# Redesigning a nanobody against a PqqD family protein

The target is a PqqD family protein from an unclassified Sphingomonas.

Target sequence: MDIAPDAIIVRTSEALATEVDGEVVLIRIEDGVYFGLDQIGTEIWRRLAAPKQVSVLFEELREHFEGDSGRIEQETLAFLAELAENRLVLPA

Starting nanobody, numbered sequentially along the chain: QVQLQESGGGLVQAGGSLRLSCTYSGQIDTIKALGWFRQAPGKERETVATIFTAFGSTQYADAVKGRFTISRDNAKDTVYLEMNSLKPEDTAVYYCASRRSFLLPEENYNWGQGTQVTVSS

The two are predicted to dock like this:
Amino acid sequence: MDIAPDAIIVRTSEALATEVDGEVVLIRIEDGVYFGLDQIGTEIWRRLAAPKQVSVLFEELREHFEGDSGRIEQETLAFLAELAENRLVLPA
Amino acid sequence: QVQLQESGGGLVQAGGSLRLSCTYSGQIDTIKALGWFRQAPGKERETVATIFTAFGSTQYADAVKGRFTISRDNAKDTVYLEMNSLKPEDTAVYYCASRRSFLLPEENYNWGQGTQVTVSS
């Protein structure tokens, strides 16, 4: 799934979320499959609590983290693609 | 695949210091996080420290906060664990690991072979 910077991403309504020791665990309702998120995945997921334009998400992450801006964008896109492939997020 | 090789383990007196190194190679552009884990005899493997390559943040287990520092040298494709104020409880085999995803299933990890750290009282 190619995700454009102007795309708007929303969380699925078909998953439950909980937190264990500050890290998000997602449970996909249709089959009960669990997805654990690390510190970075958790931060990105929290910022998807409402529909989010990808470019806005990039800006927020760049302000929050002092890392490499280009790498942040690339890895965020890859993670969003992983979430979409697992039906945990959708384009709006 | 990513290959990892640890070095720098050994015997050290309590209160002493040791620096572990881990050189990574192969498909290193897939690495999202690098970390150190440890396993003491009869215990489960536990996370010690993590560094996120693009995002730059670090995480530490509570037991090592303030004593251990994870760092990375991109020019040498090497991640380090500087261990100070060592205690006998830090005795373990230390493993370097890489992860290609922010999802946490064990299959997303590549592991080194481990290096023994022994802290004598």

Every structure and binding outcome here comes from computation, not from experiment.

## 1. Phenylalanine in place of Ser57

The binder's Ser57, in CDR2, hydrogen-bonds to target Gln39 and rests against target Phe65. Is phenylalanine here expected to enhance or reduce affinity?

It is expected to reduce it sharply. No reliable binding arrangement emerges, perhaps because the ring needs more room than serine leaves. The starting design remains the template, the best design so far and the basis of the next variant.

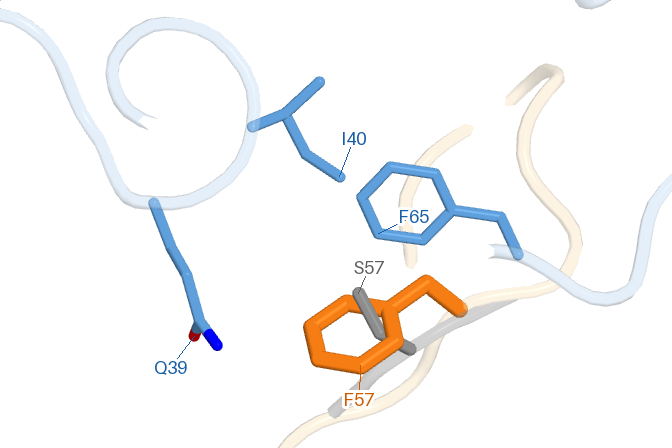
Phenylalanine (orange) in place of Ser57 (gray), with target Gln39, Ile40 and Phe65 (blue). Each close-up shows one of several predicted models, with close polar atoms joined by dashes; some don't hold up in repeat predictions, and the text doesn't count them.

## 2. Glutamine in place of Ser101

In the binder's CDR3, Ser101 hydrogen-bonds to target Glu82. Does glutamine make a better, worse or equivalent binder?

A far worse one is predicted, with no dependable placement on the target. Glutamine can also form hydrogen bonds, so its extra length is the likelier problem.

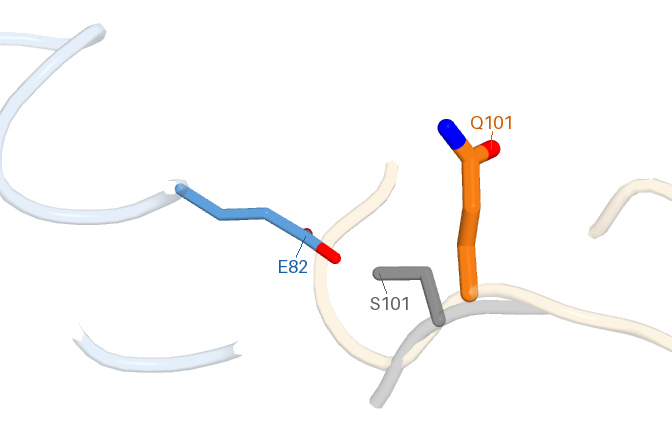
Glutamine in place of Ser101, with target Glu82.

## 3. Tyrosine in place of Gln59

The binder's Gln59, in CDR2, only grazes target Glu23 and Gln39. With tyrosine here, is binding increased, decreased or unchanged?

Predicted binding is increased, and this variant becomes the template. Tyr59 lies against target Gln39, probably offering a broader surface than glutamine did. Elsewhere, binder Phe102 gains contact with target Gly41 and Ile44. Binder Ser57 loses its hydrogen bond to Gln39, which suggests that bond is dispensable.

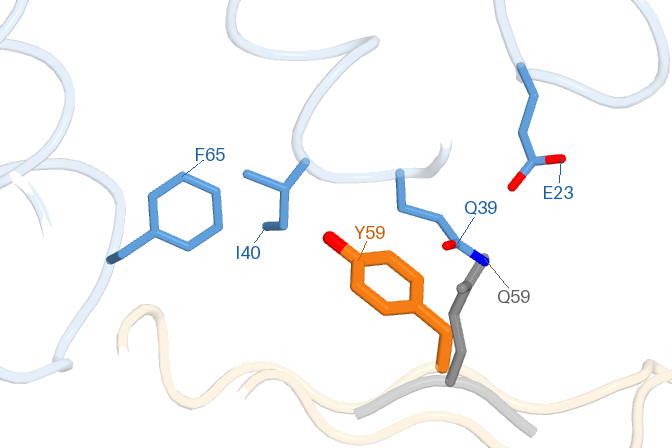
Tyrosine in place of Gln59, with target Glu23, Gln39, Ile40 and Phe65.

## 4. Glutamate in place of Ser101

The template's Ser101 still bonds to target Glu82. Is glutamate here positive, negative or null for affinity?

Strongly negative, the prediction says, and the complex has no trustworthy structure. Glutamate would bring a longer side chain and a negative charge next to an acidic partner, and either could hurt.

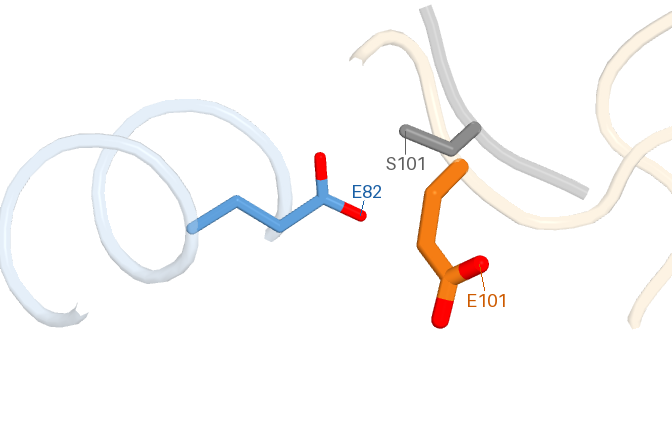
Glutamate in place of Ser101, with target Glu82.

## 5. Arginine in place of Ser101

Arginine would replace the binder's small hydroxyl group facing target Glu82 with a long, positively charged side chain. Should that enhance or reduce affinity?

A large reduction is expected, again without a convincing complex. Neutral, negative and positive replacements have all failed, so size probably matters more here than charge.

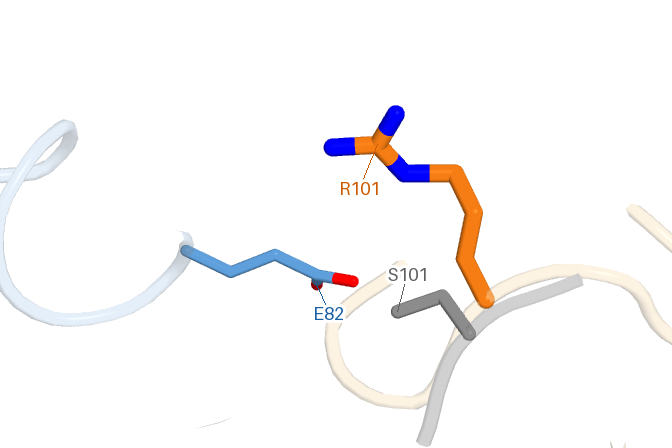
Arginine in place of Ser101, with target Glu82.

## 6. Phenylalanine in place of Leu104

The binder's Leu104, in CDR3, shares a backbone hydrogen bond with target Gly36 and lies along Gly36, Leu37 and Asp38. Is the phenylalanine variant better, worse or equivalent?

It is modelled as a far worse binder. Phe104 keeps those contacts, but binder Phe102 no longer reaches target Gly41 and Ile44. The ring may shift the loop, though the contacts hardly explain so large a drop.

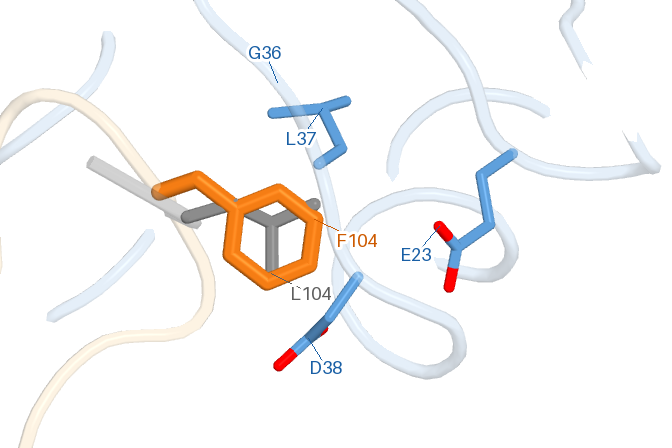
Phenylalanine in place of Leu104, with target Glu23, Gly36, Leu37 and Asp38.

## 7. Lysine in place of Phe55, valine in place of Phe102

The binder's Phe55, in CDR2, sits against target Ile40, Phe65 and Ile72. Its Phe102, in CDR3, bonds backbone to backbone with target Asp38 and touches Asp38, Ile40, Gly41, Ile44, Glu75 and Phe79. Do these substitutions increase binding, decrease it or leave it unchanged?

Computed binding falls steeply, and the nanobody's placement becomes uncertain. Lysine brings charge to a hydrophobic patch, while valine fills much less space than a ring. Either could be responsible.

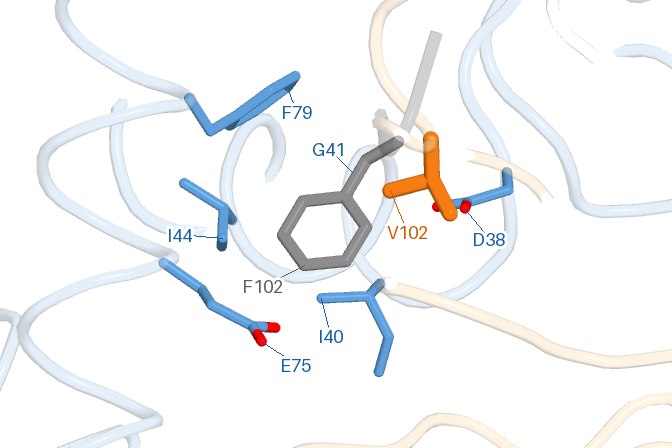
Valine in place of Phe102, laid onto the earlier design's pose, with target Asp38, Ile40, Glu75 and Phe79.

## 8. Tyrosine in place of Phe55, leucine in place of Phe102

These same binder phenylalanines both touch target Ile40. Is adding a hydroxyl to the first and making the second aliphatic positive, negative or null for affinity?

It is predicted to be very negative, with no well-defined complex. The hydroxyl may be hard to bury, or leucine may be a poor stand-in for a flat ring. This variant cannot separate the two.

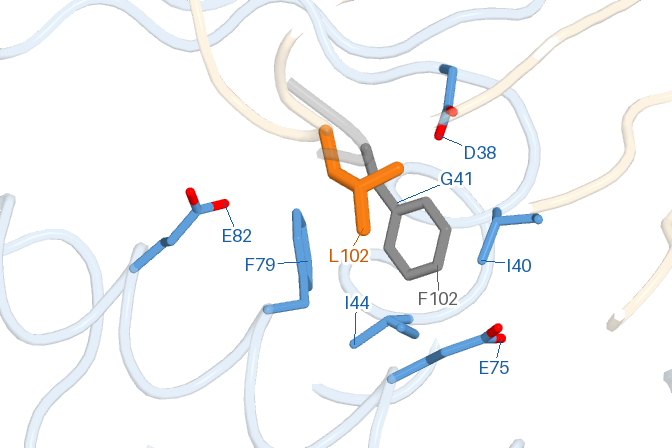
Leucine in place of Phe102, with target Asp38, Ile40, Glu75 and Phe79.

## 9. Proline in place of Thr53, histidine in place of Phe102

The binder's Thr53, in CDR2, hydrogen-bonds to target Arg71. Binder Phe102 meets both hydrophobic target residues and the acidic Asp38 and Glu75. Is this pair of substitutions expected to enhance or reduce affinity?

It is expected to enhance it, and both enter the template. His102 keeps the backbone bond and the packing against target Asp38, Ile40 and Phe79, while adding hydrogen bonds to Asp38 and Glu75. It gives up target Gly41 and Ile44. A polar ring plausibly suits this partly acidic site.

Pro53 only brushes target Arg71, binder Ala54 loses its backbone bond to target Asp68, and binder Phe55 gains contact with target Glu75. This variant alone cannot assign credit to either substitution.

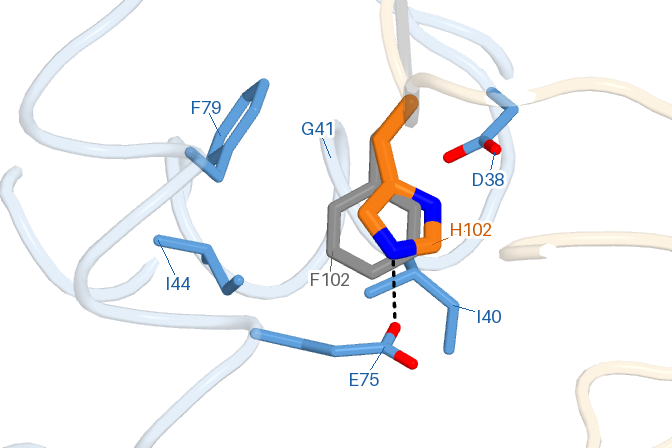
Histidine in place of Phe102, with target Asp38, Ile40, Glu75 and Phe79.

## 10. Glycine in place of Ile31, isoleucine in place of Leu103

The binder's Ile31, in CDR1, skims target Arg71 and Glu75, while its Leu103, in CDR3, leans on target Phe79 and Glu82. Is the double variant a better, worse or equivalent binder?

It is predicted to be much worse, despite new contacts. Ile103 also reaches target Phe35 and Leu37, and target Arg71 gains a salt bridge with binder Asp29 and a hydrogen bond with binder Thr30. However, Asp29 now lies near the like-charged target Glu75, which loses its packing with binder Lys32 and Ala54. Glycine may loosen CDR1, but isoleucine could share the blame.

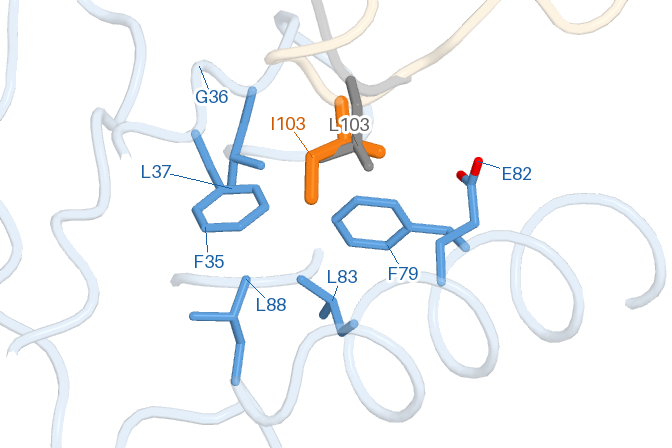
Isoleucine in place of Leu103, with target Phe35, Leu37, Phe79 and Glu82.

## 11. Tyrosine in place of His102, phenylalanine in place of Leu103

The template's His102 hydrogen-bonds to target Asp38 and Glu75, and its Leu103 touches target Phe79 and Glu82. With larger side chains at both positions, does binding rise, fall or hold?

Predicted binding is about unchanged, so the template stays. Tyr102 keeps a hydrogen bond to Glu75 but bonds to Asp38 only through the backbone. Phe103 spreads onto target Phe35, Leu37 and Leu83, and binder Lys32 forms a salt bridge with target Glu75. Gains and losses may cancel.

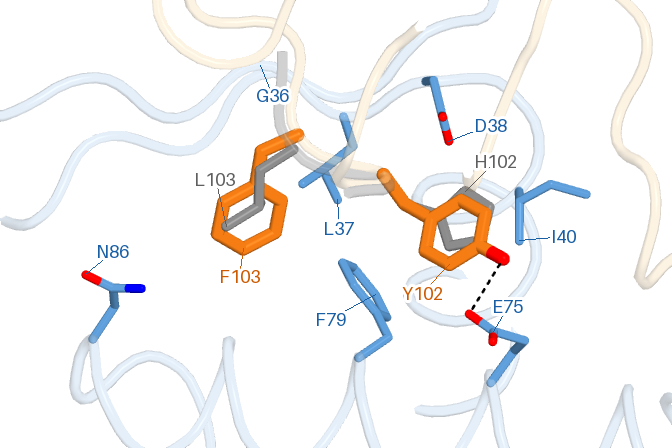
Tyrosine in place of His102 and phenylalanine in place of Leu103, with target Leu37, Asp38, Glu75 and Phe79.

## 12. Tyrosine in place of Phe52

The binder's Phe52, in CDR2, covers target Asp38, Gln39 and Ile40. Is tyrosine positive, negative or null for affinity?

Roughly null, by the prediction, and the template keeps phenylalanine. Tyr52 covers the same residues without a new hydrogen bond, so the ring seems to do the work.

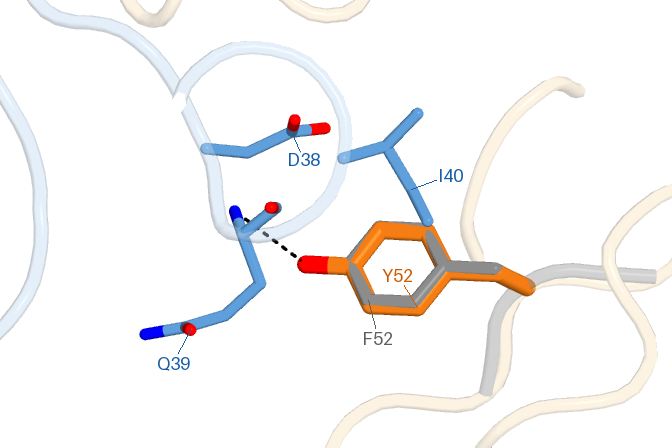
Tyrosine in place of Phe52, with target Asp38, Gln39 and Ile40.

## 13. Phenylalanine in place of His102

This variant keeps binder Pro53 but returns His102, the partner of target Asp38 and Glu75, to phenylalanine. Should affinity be enhanced or reduced?

It is expected to be reduced. Phe102 retains the backbone bond and contacts target Asp38, Ile40, Glu75 and Phe79, but its ring cannot make histidine's hydrogen bonds. This isolates a benefit of histidine in the current template, probably arising from those bonds.

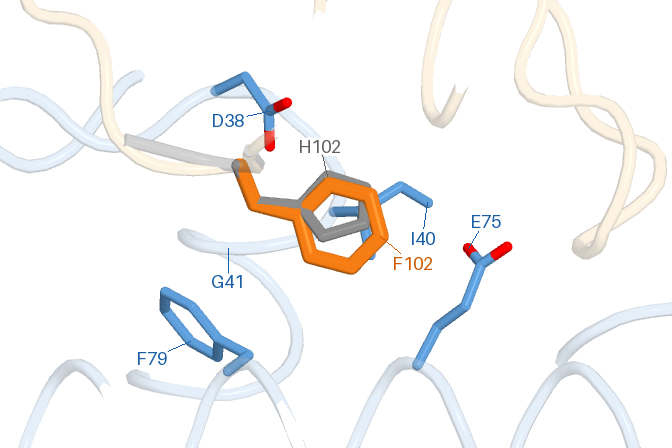
Phenylalanine in place of His102, with target Asp38, Ile40, Glu75 and Phe79.

## 14. Isoleucine in place of Leu104

The binder's Leu104 runs along target Gly36, Leu37 and Asp38. Does its isomer make a better, worse or equivalent binder?

The two are modelled as about equivalent, and leucine stays. Ile104 preserves the packing and the backbone bond to Gly36. Given the phenylalanine result, this position seems more sensitive to bulk than to branching.

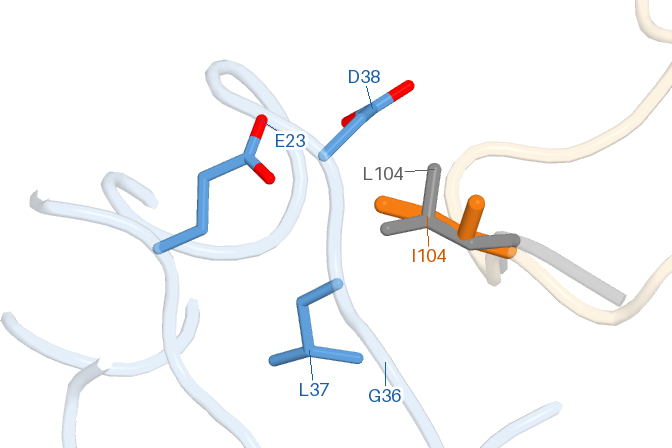
Isoleucine in place of Leu104, with target Glu23, Gly36, Leu37 and Asp38.

## 15. Arginine in place of Ile31, leucine in place of Phe55

The binder's Ile31 makes glancing contact with target Arg71 and Glu75. Its Phe55 nestles against target Ile40, Phe65, Ile72 and Glu75, with backbone bonds to Glu66 and Gly67. Is binding increased, decreased or unchanged when both are replaced?

Predicted binding is greatly decreased. Arg31 finds no lasting partner. Leu55 keeps the packing partners but loses the Glu66 bond, and binder Ala54 loses contact with target Arg71. Leucine may fill the patch less well, although arginine could also be at fault.

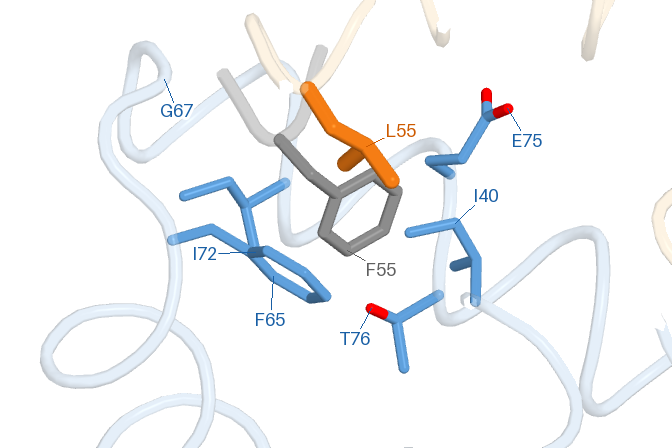
Leucine in place of Phe55, with target Ile40, Phe65, Gly67, Ile72 and Glu75.

## 16. Histidine in place of Ile31

Here the binder's Ile31, just within reach of target Arg71 and Glu75, changes alone. Is histidine positive, negative or null for affinity?

Negative, according to the prediction. His31 makes no consistent target contact, and binder Leu104 loses its packing against target Leu37 and Asp38. Isoleucine may therefore help indirectly, by supporting the binding loops.

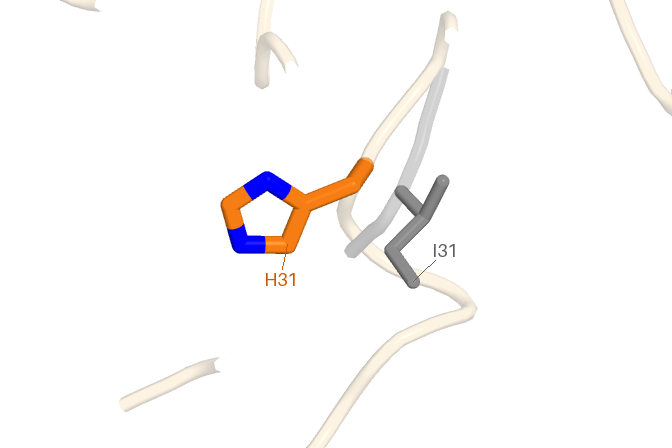
Histidine in place of Ile31, with no target residue near enough to be drawn.

## 17. Aspartate in place of Pro105

The binder's Pro105, in CDR3, has no persistent contact with the target. Is aspartate expected to enhance or reduce affinity?

It is expected to enhance it, and the substitution is kept. Asp105 merely brushes target Tyr34, so the contacts do not explain the gain. Removing proline's backbone constraint might help the neighbouring loop residues settle.

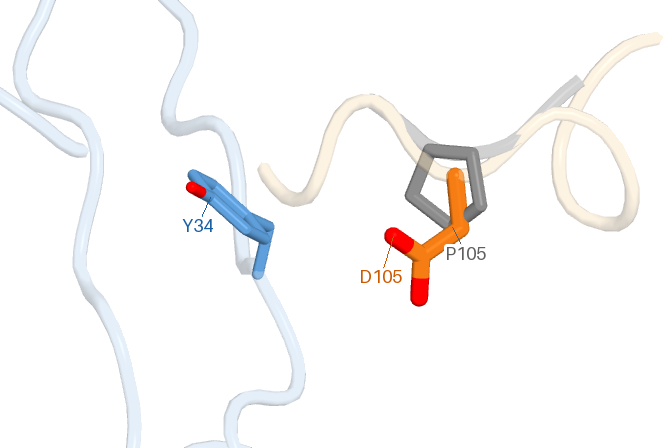
Aspartate in place of Pro105, with target Tyr34.

## What this target wants from a binder

The best design carries Pro53, Tyr59, His102 and Asp105. It is predicted to bind far better than the starting nanobody, and its interface is modelled with confidence.

Final sequence: QVQLQESGGGLVQAGGSLRLSCTYSGQIDTIKALGWFRQAPGKERETVATIFPAFGSTYYADAVKGRFTISRDNAKDTVYLEMNSLKPEDTAVYYCASRRSHLLDEENYNWGQGTQVTVSS

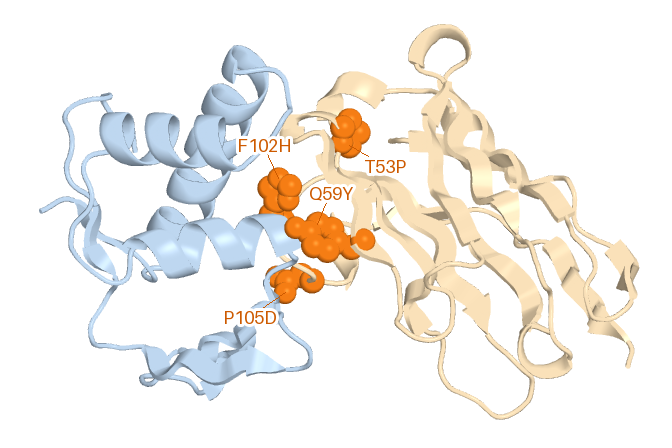
The whole final complex, with the target pale blue, the binder pale orange and the side chains that differ from the start as orange spheres.

The predictions favor an interface carried by CDR2 and CDR3. In CDR2, they favor aromatic side chains: phenylalanine or tyrosine at 52 over target Asp38 to Ile40, Phe55 on the hydrophobic patch of target Ile40, Phe65 and Ile72, and Tyr59 against target Gln39. The case for Phe55 is less direct, since it changes only alongside other residues.

In CDR3, they favor a hydrogen-bonding ring at 102, with histidine reaching both target Asp38 and Glu75. Beside it belong a hydrophobic residue such as Leu103 against target Phe79, leucine or isoleucine at 104 along the target strand at Gly36, and aspartate rather than proline at 105. Binder Arg99, never varied, supplies a salt bridge to target Asp38.

The predictions argue against larger side chains at binder Ser57 and Ser101, even one with a complementary charge at 101. They also disfavor phenylalanine at 104 and the replacements tried for Ile31, although that binder residue has almost no contact with the target.